The target is a desulfoferrodoxin ferrous iron-binding domain-containing protein: MTGSESIQTSRRKFLGISAKGFLLAIFLQIGFPLRAAASSPKDVLPAYDATARKLTVKIIHSSASPEFHYIEKVEIKKGGKTISATEYDNQPDRETFSYVYPIEAAPGDILEIKAICSILGSKTVKLTVTAS

The starting antibody Fv, numbered sequentially along each chain: VH: EVQLQESGPSLVKPSQTLSLTCSVTGDSVSSKSMSWIRKFPGNKLEYMGYISHNGNTYYHPSLKSRISITRDTSKNQHYLQLSSVTTEDTATYYCANKNLEYWGEGTLVTVSA VL: DIVLTQSPATLSVTPGDSVSLSCRASQSVGIMLHWYQQKSHESPRLLIKYVKVRMSGIPSRFSGSGSGTDFTLSINSVETEDFGMYFCQQLIGPRMTFGGGTKLEIK

The predicted pose of the binder on its target:
């Protein structure tokens, strides 16, 4: 694994704004804000290997249609700055999968990992890189 | 800005193989996955199939014995082949990203003796 | 295959009219339905994804509704640039299909 499976451009003028589920679209149409939905990742479980300098991000995200309902983006920040942003156009499994990223980090660094669903929702987790 | 452009012959004889190329410019990541769609005379759209970023393909069952979708990621190109064509395959052929958010300009292919 | 039936086949209107275009699925597609516009000599353009989500740059006069098997694209106060073909598409993959289209034309 080379750390990134694919990068999908969203540069056409309507940039892949995530579609909302039926319930979320209805609430947005009538003015109800809806930030979290059933399509958000259930979990994002990062693990950093300091020897390999690789971050493994395990994602739990249920989809009956992985080619059309998937995690569209994984953003990784260090110190508030984006150091990796990878876009996808599918997910490899209906429930559980992992991506591996080449990431330089030192003990004490805080990595912020955000996984964004193609329809609605995201999950952000933090990982403190540990001393060896 | 991703741009998609179809190319290939505009005229194909019955029983021959129709071969089209889709060239992707503006972002090499989009070169991995692609859908093909055609529009018949009379404004009927047909989804033909796709190739995923892993190289796995899906073909519409009505075309499965005749269609091949391939790619060359080093050239940012995708290819459609449709064998044993008849006049009923006359259509405008489009490539599009897998989610059909952005489409090529389309190319008319006429199948005629 | 999931058959999408669009009605009416042709809708003749005067600019300023408000209209509704119907798409009915032969079995439930949940919210996995998109709407496209195609003007003469142009490629299809995604207007609305997942029933209700307008793509960036699509005017607010376009809206979508429905779920399951019955879906509607509404255009409030049709403008001259809106004339053309409209298609619905279902995304219950991998066997995606399109509706037969509605032609929106000037009266």
């Amino acid at each position: 694994m080379t750390g990134s499976e694919s990068i999908q451009t969203s540069r056409r003028k309507f940039l892949g704004i995530s579609a909302k589920g039926f319930l979320l679209a209805i609430f947005l149409q009538i003015g109800f804000p809806l930030r979290a939905a059933a399509s958000s990742p259930k979990d994002v479980l990062p693990a950093y290997d300091a020897t390999a300098r690789k971050l493994t991000v395990k994602i739990i995200h249920s989809s009956a249609s992985p080619e059309f309902h998937y995690i569209e983006k994984v953003e990784i920040k260090k110190g508030g700055k984006t150091i990796s942003a990878t876009e996808y156009d599918n997910q490899p499994d209906r429930e559980t999968f992992s991506y591996v990223y080449p990431i330089e980090a030192a003990p004490g660094d805080i990595l912020e990992i955000k996984a964004i669903c193609s329809i609605l929702g995201s999950k952000t987790v933090k990982l403190t890189v540990t001393a060896s | 800005e991703v741009q998609l452009q179809e190319s290939g012959p505009s005229l194909v004889k019955p029983s021959q193989t129709l071969s089209l190329t889709c060239s992707v410019t503006g972002d090499s990541v989009s070169s991995k996955s692609m859908s093909w769609i055609r529009k018949f005379p009379g404004n009927k759209l047909e989804y033909m199939g796709y190739i995923s970023h892993n190289g796995n393909t899906y073909y519409h069952p009505s075309l499965k014995s005749r269609i091949s979708i391939t790619r060359d990621t080093s050239k940012n190109q995708h290819y459609l082949q449709l064998s044993s064509v008849t006049t009923e395959d006359t259509a405008t052929y489009y490539c599009a990203n897998k989610n059909l958010e952005y489409w090529g300009e389309g190319t008319l292919v006429t199948v005629s003796a | 295959d999931i058959v999408l039936t669009q009605s009416p086949a042709t809708l003749s209107v005067t600019p300023g009219d408000s209209v509704s275009l119907s798409c009915r699925a032969s079995q439930s597609v949940g919210i996995m339905l998109h709407w496209y516009q195609q003007k003469s000599h142009e490629s299809p353009r995604l207007l609305i994804k997942y029933v209700k989500v307008r793509m960036s740059g699509i005017p607010s006069r376009f809206s979508g509704s429905g779920s399951g098997t019955d879906f509607t694209l509404s255009i409030n106060s049709v403008e001259t640039e809106d004339f053309g073909m409209y298609f619905c598409q279902q995304l219950i993959g991998p066997r995606m299909t399109f509706g037969g289209g509605t032609k929106l034309e000037i009266k």

Every structure and binding outcome here comes from prediction, with nothing measured.

## Trial 1: VH 27 and 97, VL 93

Do VH D27N, VH N97Y and VL G93S undermine what the starting design does well?

Result: Yes, they undermine its predicted binding. Originally, VH N97 grazes target Q8, VL G93 grazes target F68, and VH D27 has no steady partner. The variant cannot be placed reliably on the target, so the contacts do not reveal which change is responsible.

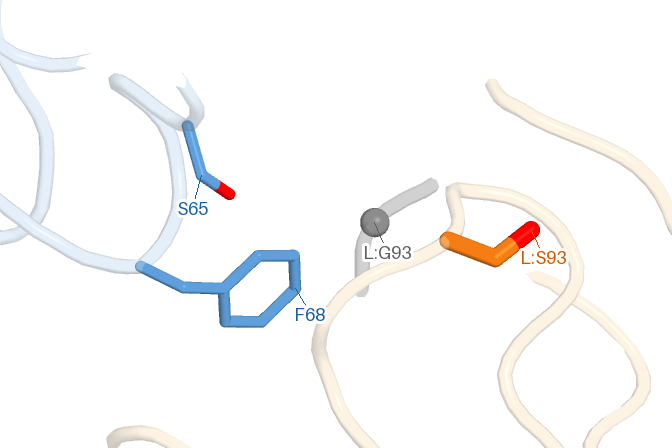
VL G93S is overlaid on the earlier pose near target S65 and F68, with the old side chain gray, the new one orange and target residues blue. The close-ups each come from a single predicted structure, whose polar contacts are dashed; some don't hold up in repeat predictions, and the text doesn't count them.

## Trial 2: VH 29 and 30

Does the variant with VH V29I and VH S30N outperform the starting design?

Result: No, they are predicted to bind alike. In a shifted pose, VH I29 rests against target E87, Y88 and D89, where valine had no steady contact, and VH N54 gains a hydrogen bond to target N90. VH position 30 stays unengaged. Added contacts need not improve a design, and neither change is kept.

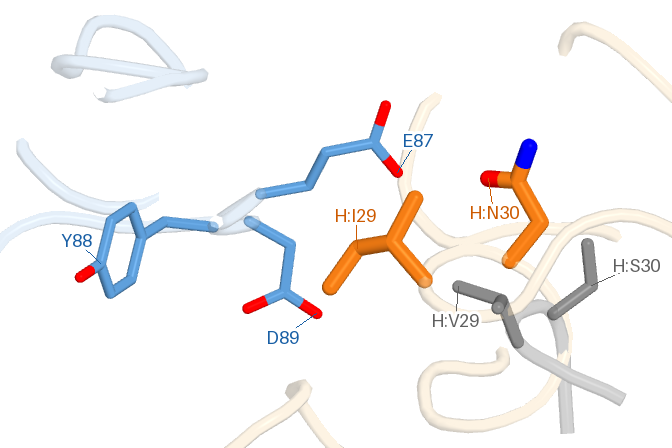
VH V29I and S30N are shown with target E87, Y88 and D89.

## Trial 3: VH 98 and 101, VL 50

Which tag fits VH K98Y, VH E101M and VL Y50N together: better, worse or tie?

Result: Worse than the starting design in predicted binding. VH K98 had formed a salt bridge with target E67 and hydrogen bonds to the backbone of target E67 and D89. VL Y50 lay against target I119, while VH E101 had no steady contact. No dependable pose emerges, but losing a positive charge between acidic residues is a plausible cost.

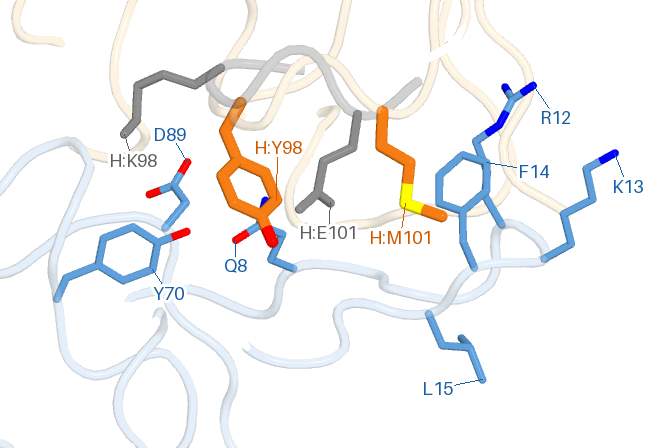
VH K98Y and E101M are overlaid on the earlier pose, with target residues including Q8, Y70 and D89.

## Trial 4: VH 98, VL 31 and 53

Is the variant with VH K98T, VL I31F and VL V53I worse at binding than the starting design?

Result: Yes, it is predicted to be worse. Neither VL position had a steady contact, and the variant's placement is uncertain. Threonine lacks the reach and charge that VH K98 offers target E67, making that change the likeliest cause, though it is not tested alone.

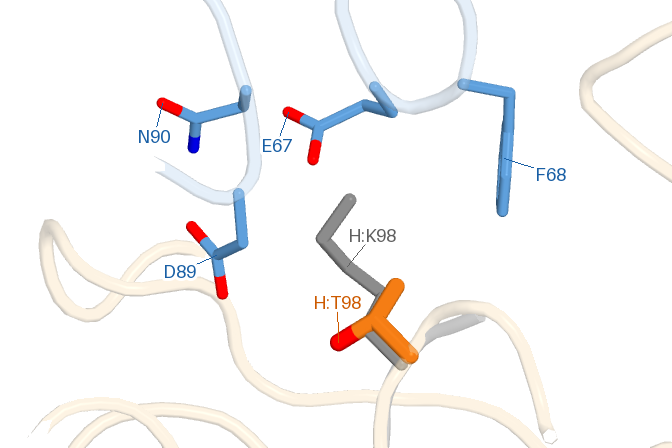
VH K98T is overlaid on the earlier pose beside target E67, F68, D89 and N90.

## Trial 5: VH 32, 52 and 53

Is the effect of VH K32R, S52R and H53M on affinity positive, negative or null?

Result: Positive, with a large predicted gain over the starting design. The old residues only brushed the target. Now VH R32 forms a salt bridge with target E87, while VH R52 forms one with target D89 and hydrogen-bonds to N90. VH M53 lies against target D89 and adds a backbone hydrogen bond to it.

The pose shifts, bringing VL M32 against target F68 and H69 and giving VL L91 a backbone hydrogen bond to target S65. Long, positive side chains probably suit this acidic patch, though the credit belongs to the set. All three changes are kept in the new best design so far.

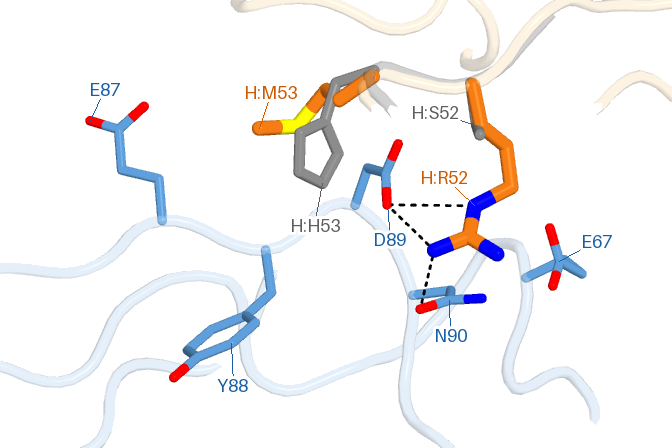
VH H53M and S52R are shown with target E67, E87, Y88, D89 and N90.

## Trial 6: VH 52, VL 92

Does the variant with VH R52Y and VL I92R retain less affinity than the best design so far?

Result: Yes, it is predicted to retain less. VH Y52 leans on target E67 and N90, but a neutral ring cannot replace arginine's salt bridge to D89. As the pose moves, target E67 also loses its hydrogen bond with VH Y50 and its salt bridge with VH K98. VL R92 preserves the backbone bond to target S65, so suspicion falls mainly on the VH change.

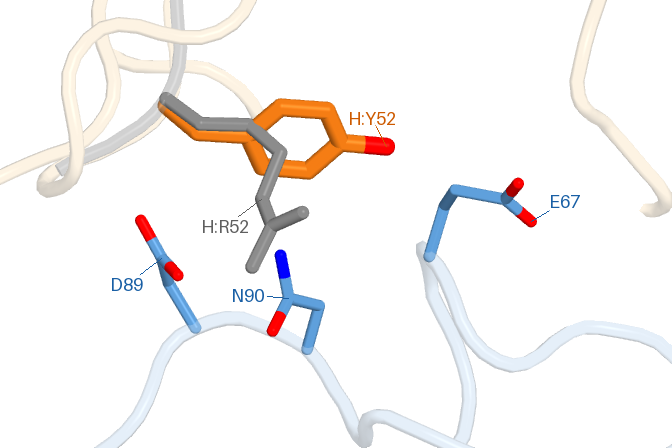
VH R52Y is shown with target E67, D89 and N90.

## Trial 7: VH 33, VL 91

Do VH S33E and VL L91N undermine what the best design so far does well?

Result: Yes, they weaken its modelled binding. VH S33 hydrogen-bonded to target D89, whereas glutamate puts a like charge beside it. Repulsion may explain why VH R52 leaves target D89 and N90 for E67 in the altered pose. VL N91 keeps leucine's contacts with target S65 and F68.

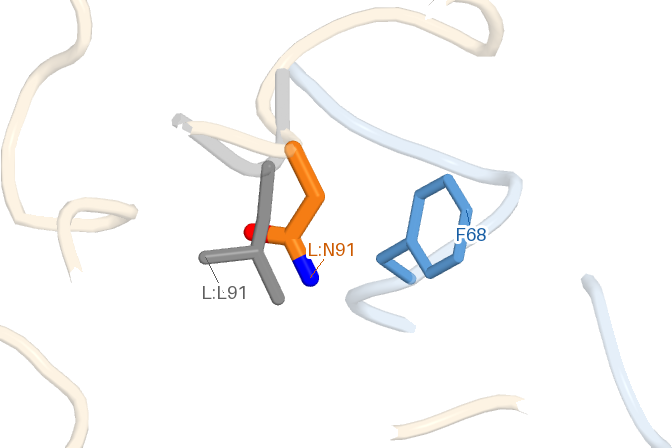
VL L91N is shown beside target F68.

## Trial 8: VH 33, VL 31

Does the variant with VH S33T and VL I31Y outperform the best design so far?

Result: No, it underperforms in predicted binding. VH T33 keeps the hydrogen bond to target D89, and VL Y31 skims target I119 as isoleucine did. Yet the pose shifts, and VH R52 again trades target D89 and N90 for E67. Even an extra methyl group may crowd VH position 33, although the VL change could also contribute.

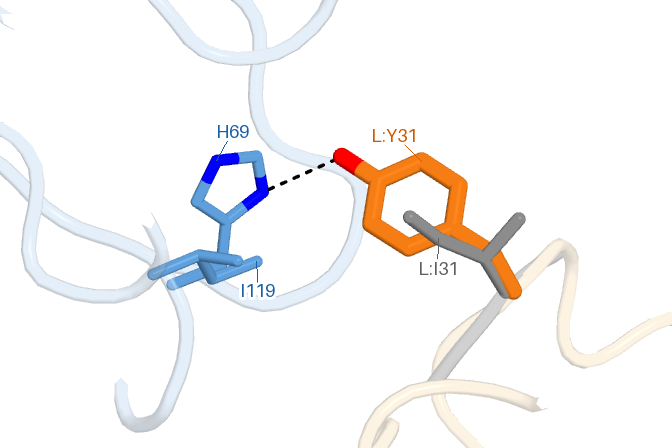
VL I31Y is shown with target H69 and I119.

## Trial 9: VH 52, VL 31

Better, worse or tie: how should VH R52H with VL I31F be tagged?

Result: Worse than the best design so far in computed binding. VH H52 hydrogen-bonds to target E67 and D89 and touches N90, but the salt bridge is gone. VL F31 reaches target R35, while backbone bonds from VH M53 to target D89 and VL I92 to target S65 disappear, with VL G93 taking over the latter. The shorter, mostly neutral histidine seems a poor substitute for arginine.

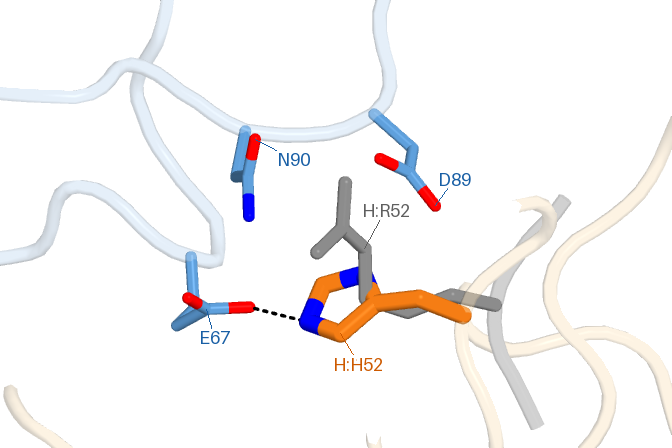
VH R52H is shown with target E67, D89 and N90.

## Trial 10: VH 33, VL 92

Is the variant with VH S33G and VL I92F worse at binding than the best design so far?

Result: No, it is predicted to be better. VH G33 gives up serine's hydrogen bond to target D89. VL F92 keeps its backbone bond to target S65, though VL L91 loses its own. The gains lie elsewhere: VH R52 settles against target N90, VH M53 meets target E87, and VH N99 hydrogen-bonds to the backbone of target F68. Removing a side chain may let the neighbouring loops fit more closely, but neither change is tested alone. Both carry forward.

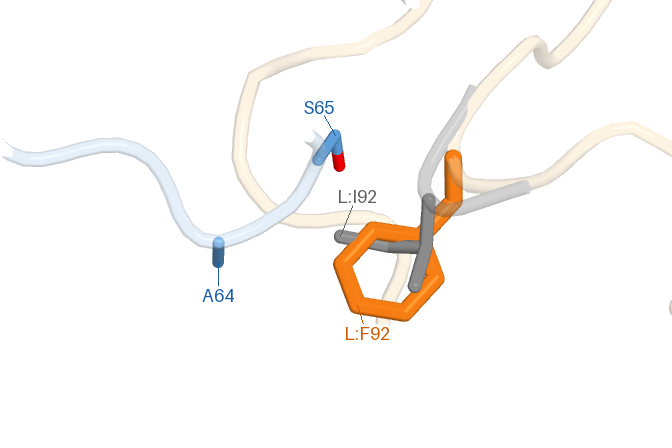
VL I92F is shown with target A64 and S65.

## Trial 11: VL 32 and 93

Is the effect of VL M32T and VL G93Y on affinity positive, negative or null?

Result: Negative, as predicted against the best design so far. VL M32 spanned target S65, F68 and H69, whereas threonine scarcely reaches S65. VL Y93 finds no steady partner where glycine had grazed target F68. VL K49 gains hydrogen bonds to the backbone of target S118 and I119, but VL F92 loses its bond to target S65. Methionine's long, flexible side chain is probably missed.

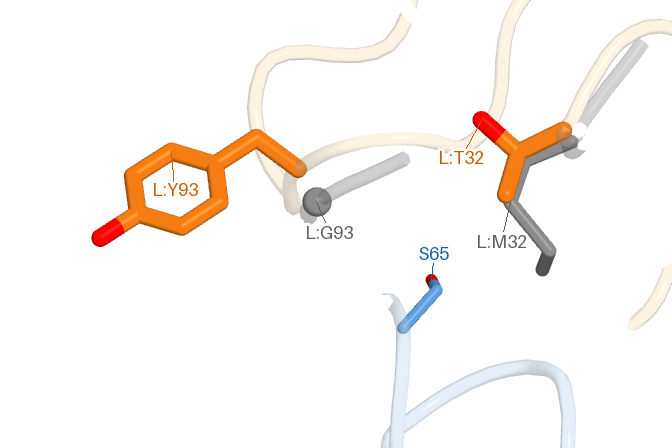
VL M32T and G93Y are shown with target S65.

## Trial 12: VH 33, VL 52 and 96

Does the variant with VH G33L, VL K52Y and VL M96N retain less affinity than the best design so far?

Result: Yes, it is predicted to retain far less. Each new residue makes contact: VH L33 presses on target D89, VL Y52 hydrogen-bonds to target R35, and VL N96 touches target F68 as methionine did. However, VH K98 no longer rests against target D89, and VH N99 loses its hold on target F68. Bulk at VH 33 may displace these residues, and a polar VL 96 may suit the aromatic ring poorly.

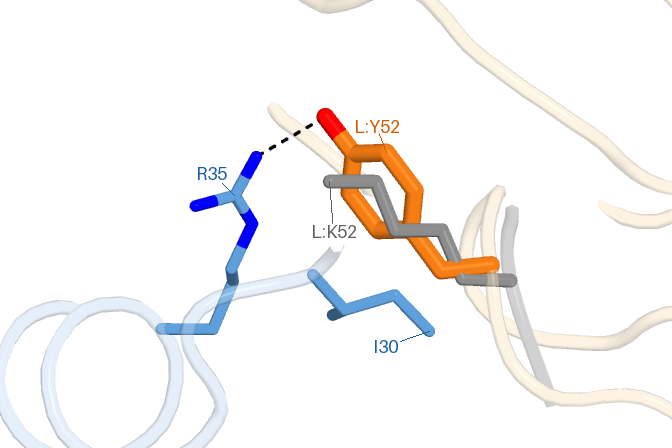
VL K52Y is shown with target I30 and R35.

## Trial 13: VH 53 and 101, VL 50

Do VH M53I, VH E101Y and VL Y50H undermine the best design so far?

Result: Yes, its expected binding suffers. VH I53 holds target Y88 and D89 but lacks methionine's contact with E87. VL H50 stays against target I119 without tyrosine's hydrogen bond to the target F68 backbone, and VH 101 remains marginal. In the shifted pose, VH R52 also loses its bonds to target D89 and N90, a plausible cost that cannot be assigned to one change.

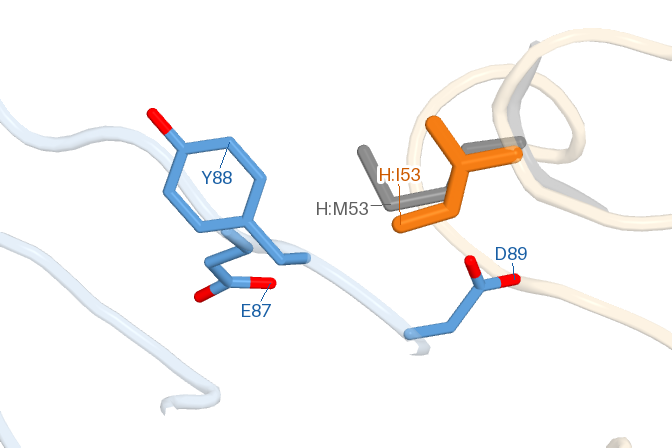
VH M53I is shown with target E87, Y88 and D89.

## Trial 14: VH 98, VL 31 and 91

Does the variant with VH K98A, VL I31Y and VL L91F outperform the best design so far?

Result: No, its predicted binding is far worse. VH K98 had bonded to the backbone of target E67 and D89 and, like VL L91, lain against target F68. VL I31 only brushed target I119. Alanine cannot make lysine's side-chain bonds, which again suggests that VH K98 matters, but without a trustworthy pose the new rings remain suspects too.

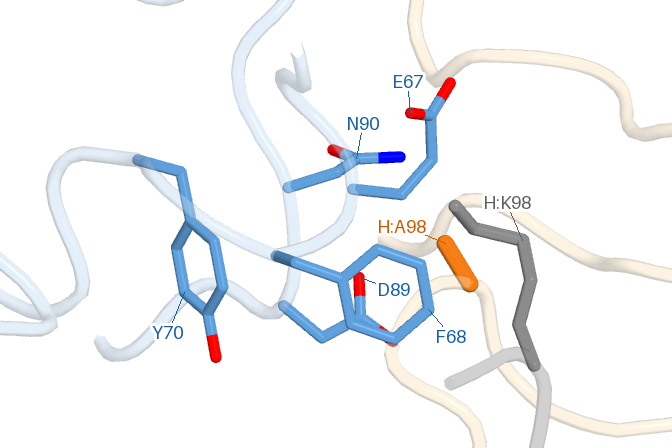
VH K98A is shown with target E67, F68, Y70, D89 and N90.

## Trial 15: VL 30 and 53

Which tag fits VL G30E with VL V53I: better, worse or tie?

Result: Better than the best design so far in predicted binding. VL I53 sits against target I119, which valine only grazed, and VL E30 comes lightly into touch with target A64. The improved hydrophobic fit may outweigh the hydrogen bonds lost from VH N99 to target Y70 and from VL Y50 to the target F68 backbone. VL V53I also appears in trial 4, where losing VH K98 may mask any benefit. Both changes are kept, with their separate effects unknown.

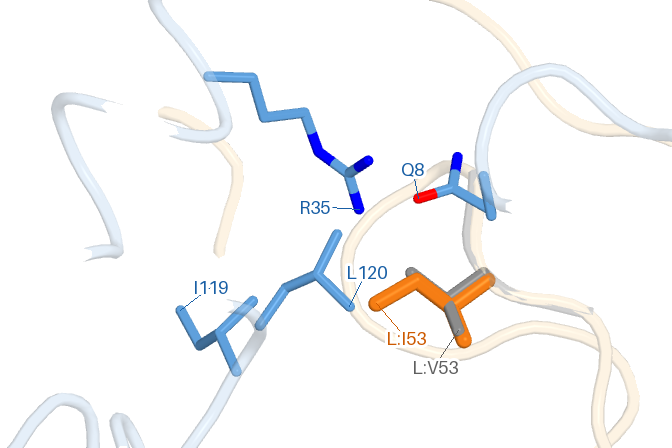
VL V53I is shown with target Q8, R35, I119 and L120.

## What does this target want?

The overall best design: VH: EVQLQESGPSLVKPSQTLSLTCSVTGDSVSSRGMSWIRKFPGNKLEYMGYIRMNGNTYYHPSLKSRISITRDTSKNQHYLQLSSVTTEDTATYYCANKNLEYWGEGTLVTVSA VL: DIVLTQSPATLSVTPGDSVSLSCRASQSVEIMLHWYQQKSHESPRLLIKYVKIRMSGIPSRFSGSGSGTDFTLSINSVETEDFGMYFCQQLFGPRMTFGGGTKLEIK

It carries VH K32R, S33G, S52R and H53M with VL G30E, V53I and I92F. Its interface is confidently modelled, and it is predicted to bind far better than the start.

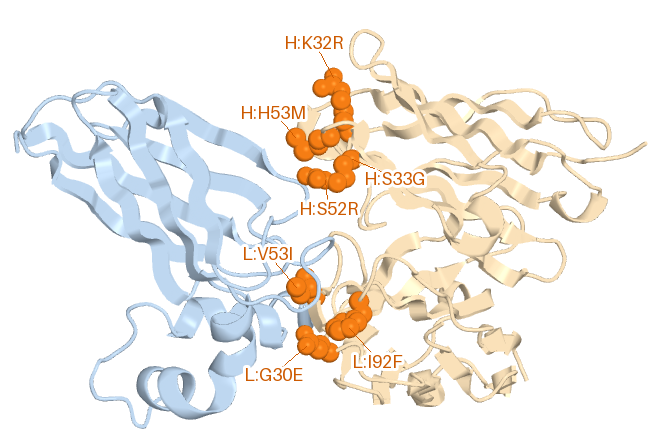
The whole final complex shows the target in pale blue, the binder in pale orange and the side chains that differ from the start as orange spheres.

Around target E67 and E87 to N90, the predictions favor long, positive side chains: lysine at VH 98 for E67 and the nearby backbone, and arginine at VH 52 for D89 and N90. Beside them, they favor a flexible methionine at VH 53 and minimal bulk at VH 33.

Around target F68 and I119, they favor mostly hydrophobic cover. VH Y50 and VL M32, L91, P94 and M96 surround target F68, while VH N99 bonds to its backbone. VL I31, M32, Y50 and I53 meet target I119, and VL F92 holds target A64 and S65.

The predictions argue against replacing VH K98 or R52, adding bulk or negative charge at VH 33, shortening VL M32, or putting an aromatic ring at VL 31. Because the changes always come in groups, each of these preferences remains an inference.